# Binding a helix and loop on a VOC domain protein

The surface that this binder covers is one face of a helix and the loop that follows it, on a VOC domain-containing protein from Hyphomicrobiales. Alanines and a threonine make up much of the face, with charged side chains around them, and the loop begins with a glycine. The binder is a 64-residue minibinder.

Target sequence: MATPTYTCDHVHLRSRDAVAAGRFYVETFGARETARIGAPVSRVVLDLGGLTLFIEQVGPEMAPAATPPHRGIEHLGLRVPDIEAAVADLTARGIALVAGITQVNPNLRTAFLDGPDGVRIEVLERKAA

Starting binder sequence: DKKIEKVIREIRRALKKSKLFELISVRRVGDRVEIRFRNRKLGVKYKLKLFYNAAKIFLKRLRQ

Structure prediction before any mutation:
């Protein structure tokens, strides 16, 4: 018996300010806002390079994100053609890096930052083998 | 060569005037530009080593 076919539909984020979080991904990474739900806004929907993000508005009583490293979904990985250009752009915008450019192996370089609501973000440059 | 030295001078000038960042140093290291600076509000220090094209992107963003 074959396993049913699955595809990745989305990643769900929760934010104390979904509108501001959405704006961060749009302005910083070129995401596109595809929907905004509720009055007042309860959810923002983004297309981030083909990945659908749901950002749900929540109150301050919601538990904060765990501090990395932790078990479970630990970071979001974003691929970029030129990591030096990306890091130059990010740092000049005033965004702090958790880790600067690191050569992980001959074909992979990475850098890390934190986005809104404690989302750990990896920016990576991957060469074909 | 001349283009790397020019971008170094321009980045140094832009960082000296910046209200967001504190200049530490900008120098040539081989064919890269090494930029050391601090975010004044956050206190975070950065050390970037950038080829010319990335250094130009850094400069362009600083001027915005």
């Amino acid at each position: 018996m074959a396993t049913p076919t699955y595809t990745c539909d989305h990643v769900h984020l929760r934010s104390r300010d979904a509108v501001a979080a959405g704006r961060f991904y749009v302005e910083t990474f070129g995401a596109r806002e595809t929907a905004r739900i509720g009055a007042p806004v309860s959810r923002v929907v983004l297309d981030l390079g083909g990945l659908t993000l749901f950002i749900e508005q929540v109150g301050p009583e919601m538990a904060p994100a765990a501090t990395p490293p932790h078990r479970g979904i630990e970071h979001l990985g974003l691929r970029v053609p030129d990591i030096e250009a990306a890091v130059a752009d990010l740092t000049a915008r005033g965004i702090a890096l958790v880790a600067g450019i690191t050569q992980v192996n001959p074909n992979l370089r990475t850098a890390f930052l934190d986005g809104p609501d404690g989302v750990r973000i990896e920016v990576l440059e991957r060469k074909a083998a | 060569d001349k283009k790397i030295e020019k971008v170094i001078r321009e980045i140094r000038r832009a960082l000296k005037k910046s209200k967001l960042f504190e200049l530490i140093s900008v120098r040539r290291v081989g064919d890269r530009v090494e930029i050391r600076f601090r975010n004044r509000k956050l206190g975070v220090k950065y050390k970037l080593k950038l080829f010319y094209n990335a250094a130009k992107i850094f400069l362009k963003r600083l001027r915005q």

The site runs from target E84 to R93 on the helix and from G94 to A96 in the loop. At the start, binder F21, Y46, L48, L50 and F58 lie over target A88, T91 and A92, while binder R32 and R61 form salt bridges with target E84 and D89, respectively.

Every structure and outcome here is a prediction model's reading of the interface, not a laboratory measurement. Each variant is built on the running best and compared with it.

## The binder's strands and their surroundings

How does I24Y, in the binder's first strand, compare with the starting design?

Prediction: It scores above the start and becomes the running best. Neither isoleucine nor tyrosine keeps a consistent contact with the target here, so the contacts do not explain the gain.

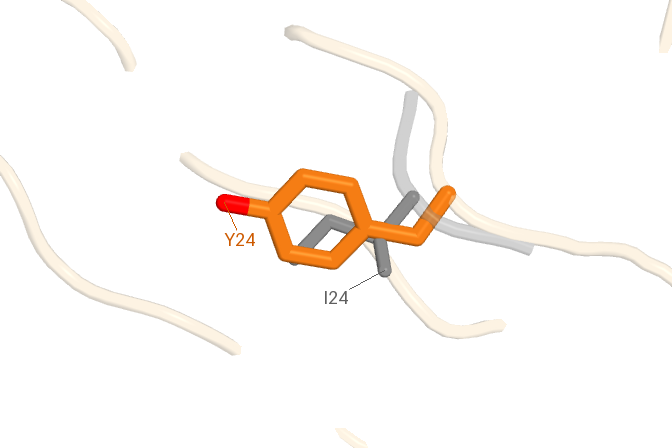
I24Y, with the old side chain gray and the new one orange; target residues, blue in close-ups, are too distant to appear. The close-ups each come from a single predicted structure, whose polar contacts are dashed; the text counts only contacts that most of the models share.

What follows from L48V/F58S, in the third strand and second helix?

Prediction: The variant is far inferior by the score and is dropped. Binder L48 rests against target T91, and F58 covers target A88 and A92; after the changes, the model cannot place the binder reliably. Both remove nonpolar bulk, a plausible cause, but their effects cannot be separated.

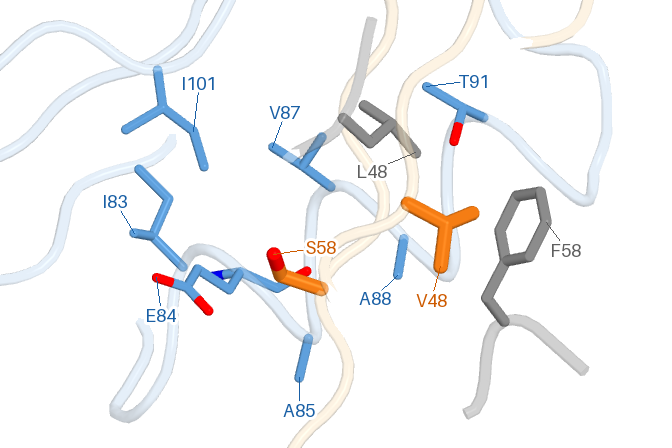
L48V/F58S laid onto the earlier design's pose, with target residues including E84, A88 and T91.

## Around the target's loop and helix

How does the binder respond to L42T, in one of its loops?

Prediction: Predicted affinity is much lower, so L42 stays. The leucine only grazes target G94 and A96, yet with threonine the binding mode becomes uncertain. Such light contacts do not account for so large a loss.

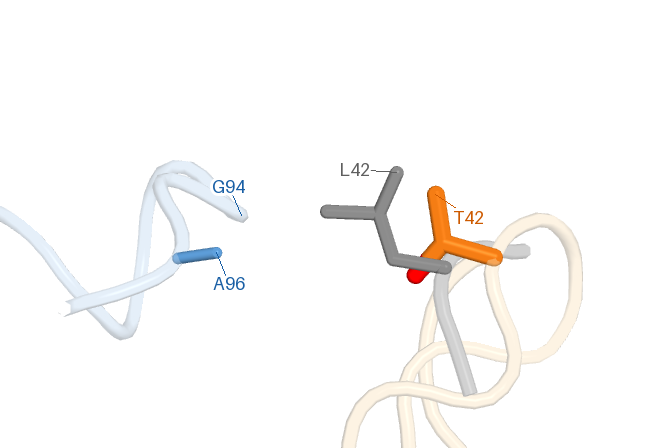
L42T beside target G94 and A96.

What does N39S do in the second strand?

Prediction: It scores far below the running best. Binder N39 hydrogen bonds to the backbone of target G94, whereas the serine variant has no dependable placement. Glycine leaves its backbone accessible, but serine may be too short to reach it.

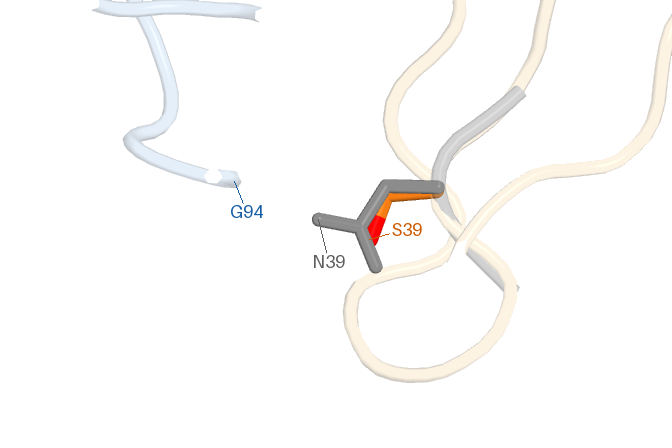
N39S near target G94.

How does F51H/A54Y fare, in the binder's second helix and the loop before it?

Prediction: The pair is much inferior by the score. Binder F51 lies against target E84 and hydrogen bonds to it through its own backbone, while A54 sits against target E84 and A85. The changes leave the complex poorly defined. Tyrosine may crowd a space that suits alanine, though the histidine could also contribute.

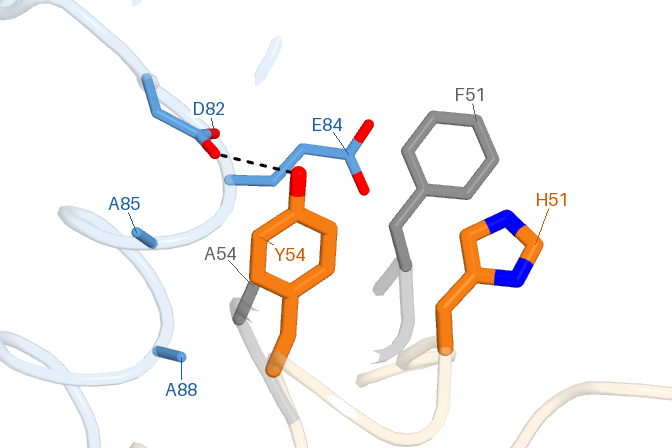
F51H/A54Y with target D82, E84, A85 and A88.

What is the effect of Y46Q, in the third strand?

Prediction: Predicted affinity is far lower, and Y46 is retained. The tyrosine spans both parts of the site, leaning on target T91 and hydrogen bonding to the backbone of I95. With glutamine, no convincing arrangement emerges. An amide can form hydrogen bonds, but probably cannot replace the ring's reach and flat surface.

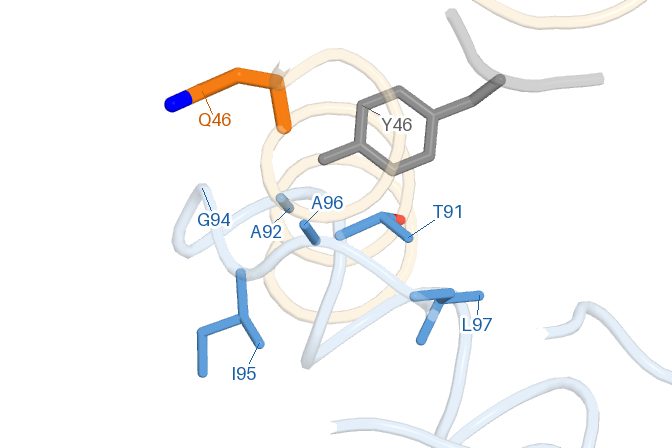
Y46Q superimposed on the earlier design's pose, with target residues including T91, G94 and I95.

What happens with L42F, which puts an aromatic ring in the binder's loop?

Prediction: This variant falls far below the running best. Leucine's glancing contact with target G94 and A96 gives way to an uncertain pose. Since both smaller threonine and larger phenylalanine lose, leucine's particular shape may matter, perhaps to the binder's own loop.

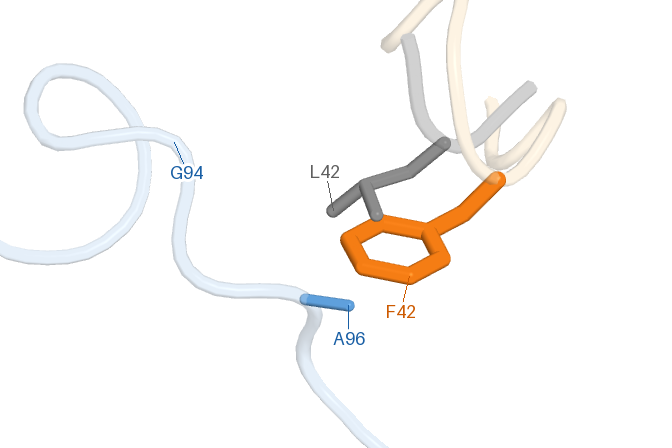
L42F next to target G94 and A96.

## Across the target's alanines

Where does A54S, in the second helix, rank?

Prediction: It is far inferior by the score. Binder A54 fits against target E84 and A85, and with serine the model loses confidence in the docking. The added hydroxyl may be costly to bury without a partner.

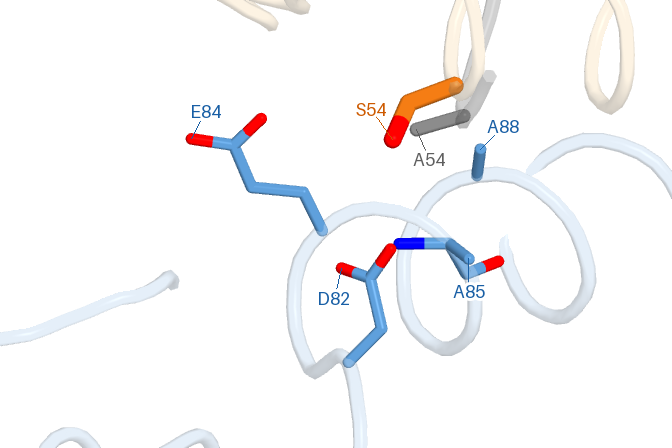
A54S among target D82, E84, A85 and A88.

How does F58T, one turn farther along, affect the design?

Prediction: Predicted affinity is much lower. The binder's phenyl ring covers target A88 and A92, while the threonine variant finds no clear position. Alanines project very little, so the binder probably needs a large side chain to meet them.

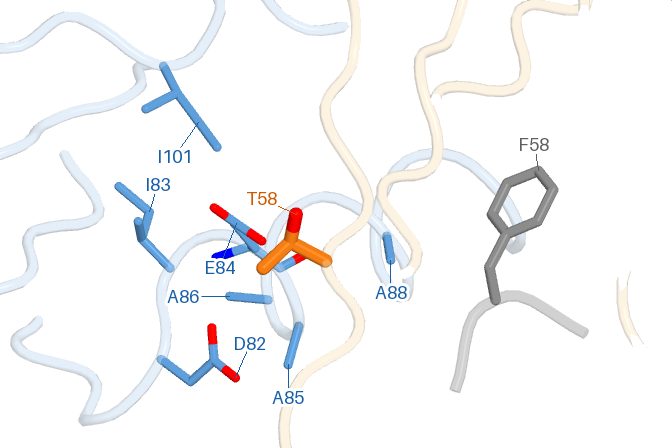
F58T laid onto the earlier design's pose, with target residues including E84, A85 and A88.

What comes of F21Y/L42R, in the first strand and a loop?

Prediction: Together they score far below the running best. Binder F21 contacts target A92 and G94, and L42 skims target G94 and A96; the variant cannot be positioned with confidence. Added polarity may suit these small, uncharged residues poorly, but neither change can be singled out.

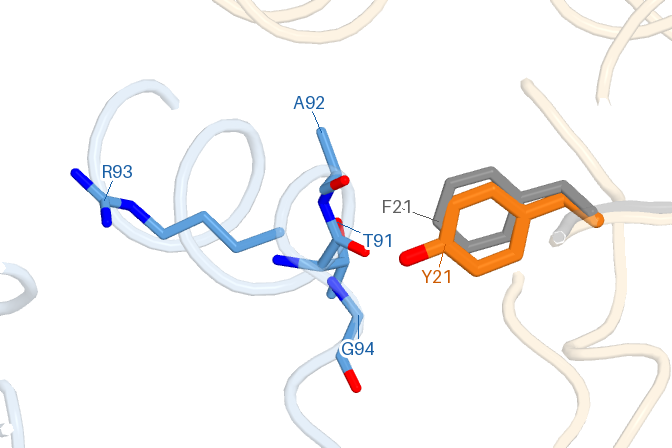
F21Y from this variant, overlaid on the earlier design's pose, with target T91, A92, R93 and G94.

And Y24I/F58L, in the first strand and second helix?

Prediction: The variant is greatly inferior by the score, so the running best still carries only I24Y. Binder Y24 has no lasting target contact, F58 covers target A88 and A92, and the new complex is too uncertain to interpret. Leucine may cover those alanines less well, but the variant also undoes an earlier gain.

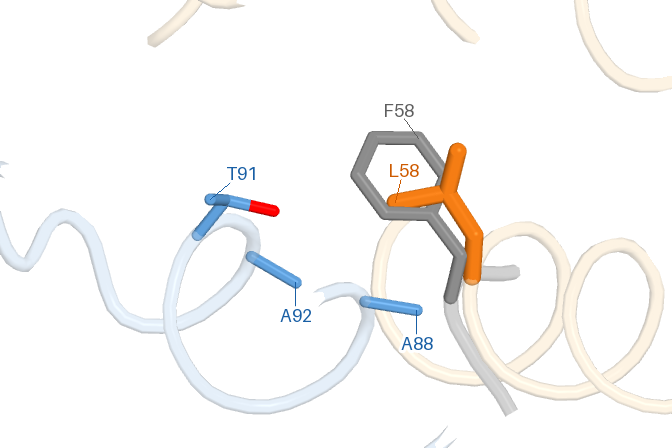
F58L from this variant, with target A88, T91 and A92.

## The target helix and its acidic residues

What does I57V do in the second helix?

Prediction: Predicted affinity is higher, and V57 joins the running best. Valine meets target A85 and D89 just as isoleucine does. One carbon fewer may fit more comfortably, although the unchanged contacts offer no clear reason.

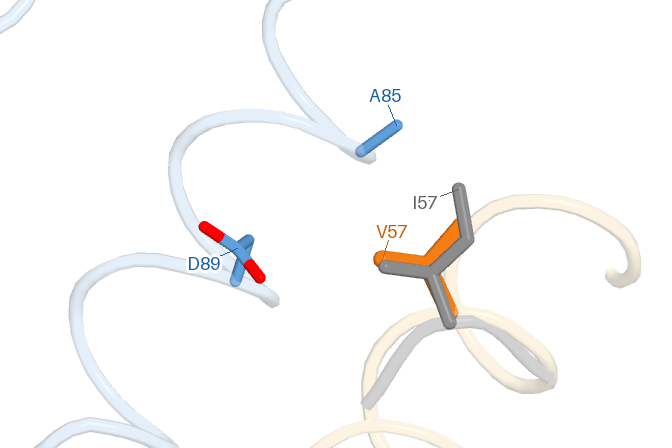
I57V against target A85 and D89.

How does F51S, in the loop before that helix, compare?

Prediction: It is superior by the score and is carried forward. The ring's contact with target E84 disappears, but the hydrogen bond from the binder's backbone survives, suggesting that the ring is dispensable. Elsewhere, binder L42 settles against target A96, F21 loses target G94, and L48 loses target T91. Binder R32 also no longer lies close to target R109, which may ease repulsion between positive charges.

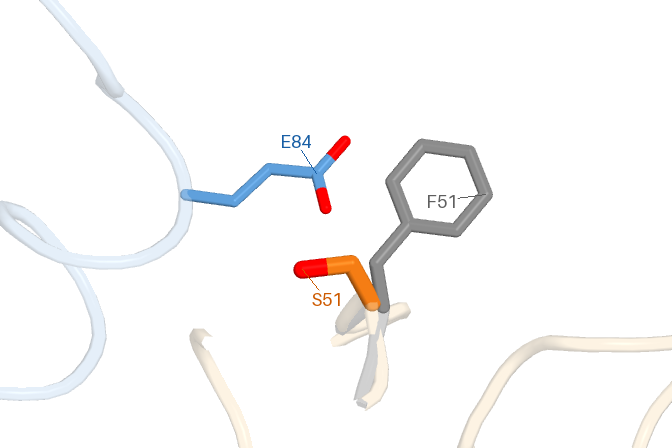
F51S beside target E84.

What follows from N53E, in the second helix?

Prediction: It scores about level with the running best, which keeps N53. The asparagine hydrogen bonds to target D82, whereas glutamate, which shares aspartate's negative charge, finds no regular partner. That bond therefore seems to contribute little.

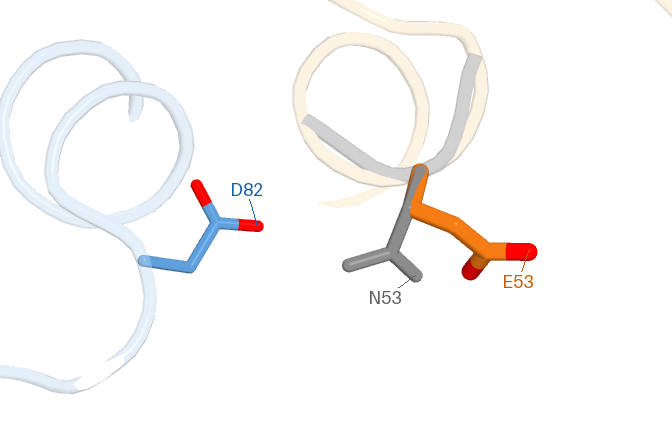
N53E near target D82.

How does F58W fare in the same helix?

Prediction: Predicted affinity is far lower, so F58 remains. Tryptophan still covers target A88 and A92 and even adds a hydrogen bond to T91, so the contacts alone do not explain the loss. Its larger ring system may disturb the fit of its neighbours.

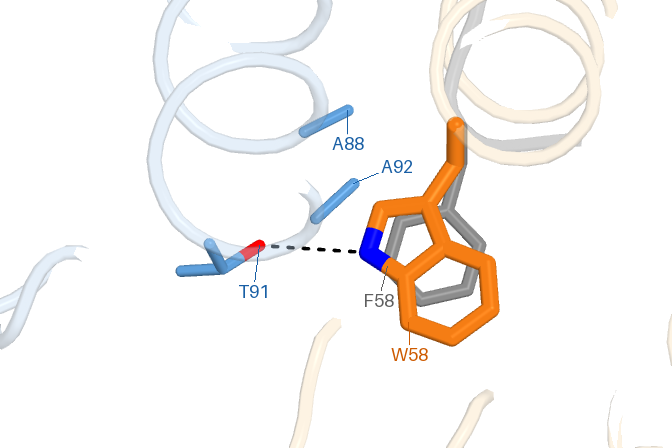
F58W over target A88, T91 and A92.

## The binder's third strand and the edges of the site

What is the effect of K49N, in the third strand?

Prediction: The variant scores above the running best and replaces it. Both lysine and asparagine make only marginal contact with target E84, leaving the gain unexplained at the interface.

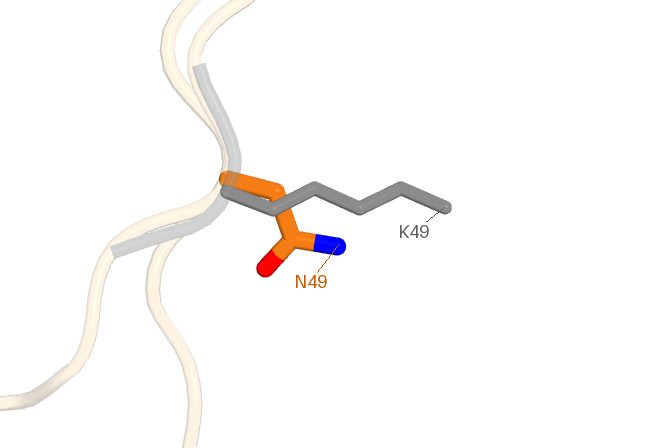
K49N, with no target residue near enough to be drawn.

Where does K45R, in the same strand, rank?

Prediction: Predicted affinity is essentially unchanged, and K45 is kept. Neither side chain engages the target consistently, and both are positively charged, which fits a neutral result.

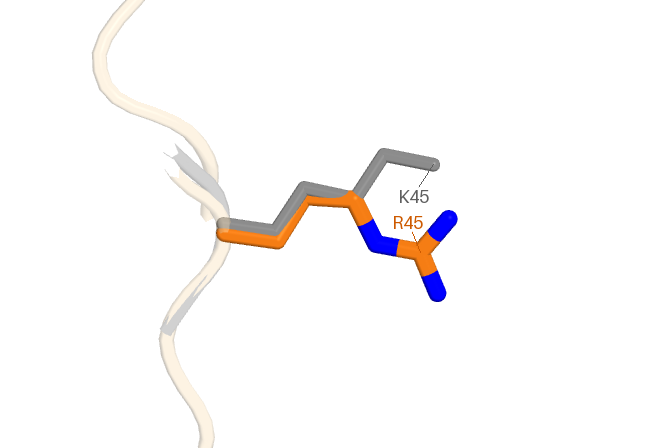
K45R, with no target residue within drawing range.

What happens with N49H/L50D, at adjacent third-strand positions?

Prediction: The pair is far inferior by the score and is discarded. Binder N49 only brushes target E84, but L50 nestles against E84 and A88. With both changed, the binder's placement is unreliable. Aspartate would remove nonpolar contact and put a negative charge beside target E84, a likely problem, although the histidine is not tested alone.

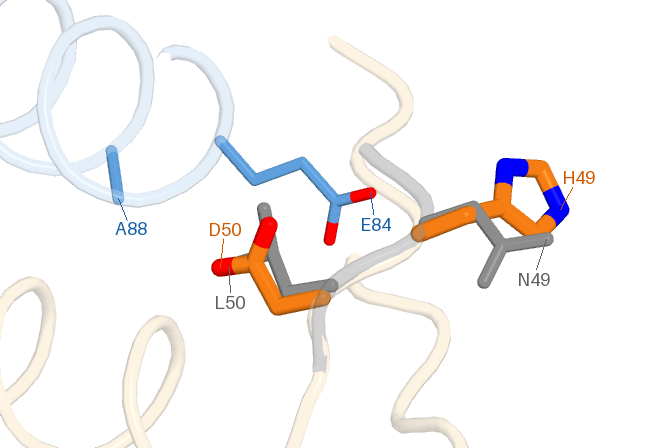
N49H/L50D laid onto the earlier design's pose, with target E84 and A88.

How does L20M/N39H, in a binder loop and the second strand, compare?

Prediction: Predicted affinity is higher, and both changes enter the running best. Binder L20 lightly touches target G94, and M20 brushes R93 as well. Binder H39 lies against target G94 in place of asparagine's hydrogen bond, while binder Y46 gains a bond to that glycine's backbone. Binder V44 takes over from L42 against target A96, and L48 regains target T91. The benefit may come from this rearrangement, but neither change can take sole credit.

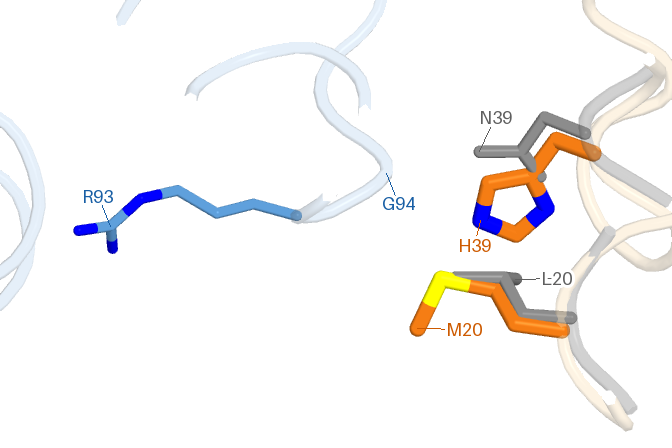
L20M/N39H with target R93 and G94.

## The whole interface

The best design overall is I24Y/I57V/F51S/K49N/L20M/N39H. It scores far above the start, and its interface is predicted with confidence.

Final binder sequence: DKKIEKVIREIRRALKKSKMFELYSVRRVGDRVEIRFRHRKLGVKYKLNLSYNAAKVFLKRLRQ

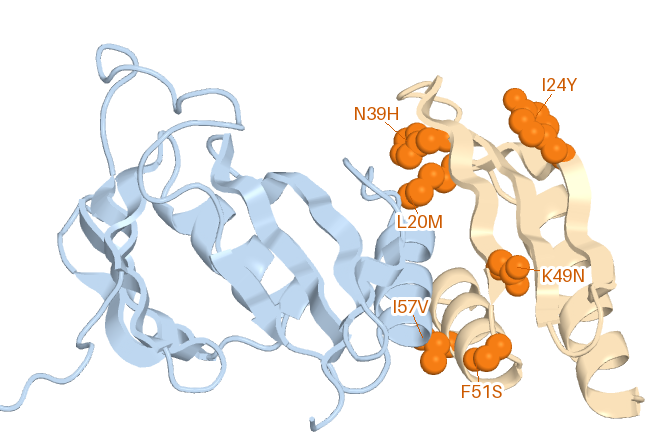
The final complex, with the target pale blue, the binder pale orange and side chains that differ from the start as orange spheres.

The predictions favor a nonpolar cover for target A85, A88, T91 and A92. Binder position 58 does best with phenylalanine, 54 with alanine, and 57 with valine rather than isoleucine. Binder F21, L48, L50 and L62 complete the cover, though none is tested alone.

At the target's loop, they favor tyrosine at binder position 46, combining ring contact with hydrogen bonds to the backbone of target G94 and I95. Nearby, binder position 42 prefers leucine, and 39 takes asparagine or, alongside M20, histidine. Target E84 and D89 keep their salt bridges to binder R32 and R61, which are never varied, and serine suffices at binder position 51, where the backbone bonds to E84.

The predictions argue against shrinking or enlarging binder residues 42 and 58, shortening 39 to serine, removing the ring at 46 and adding a hydroxyl at 54. Less certainly, since the evidence comes from paired changes, they also disfavor bulk at 54 and an acidic side chain at 50, facing target E84.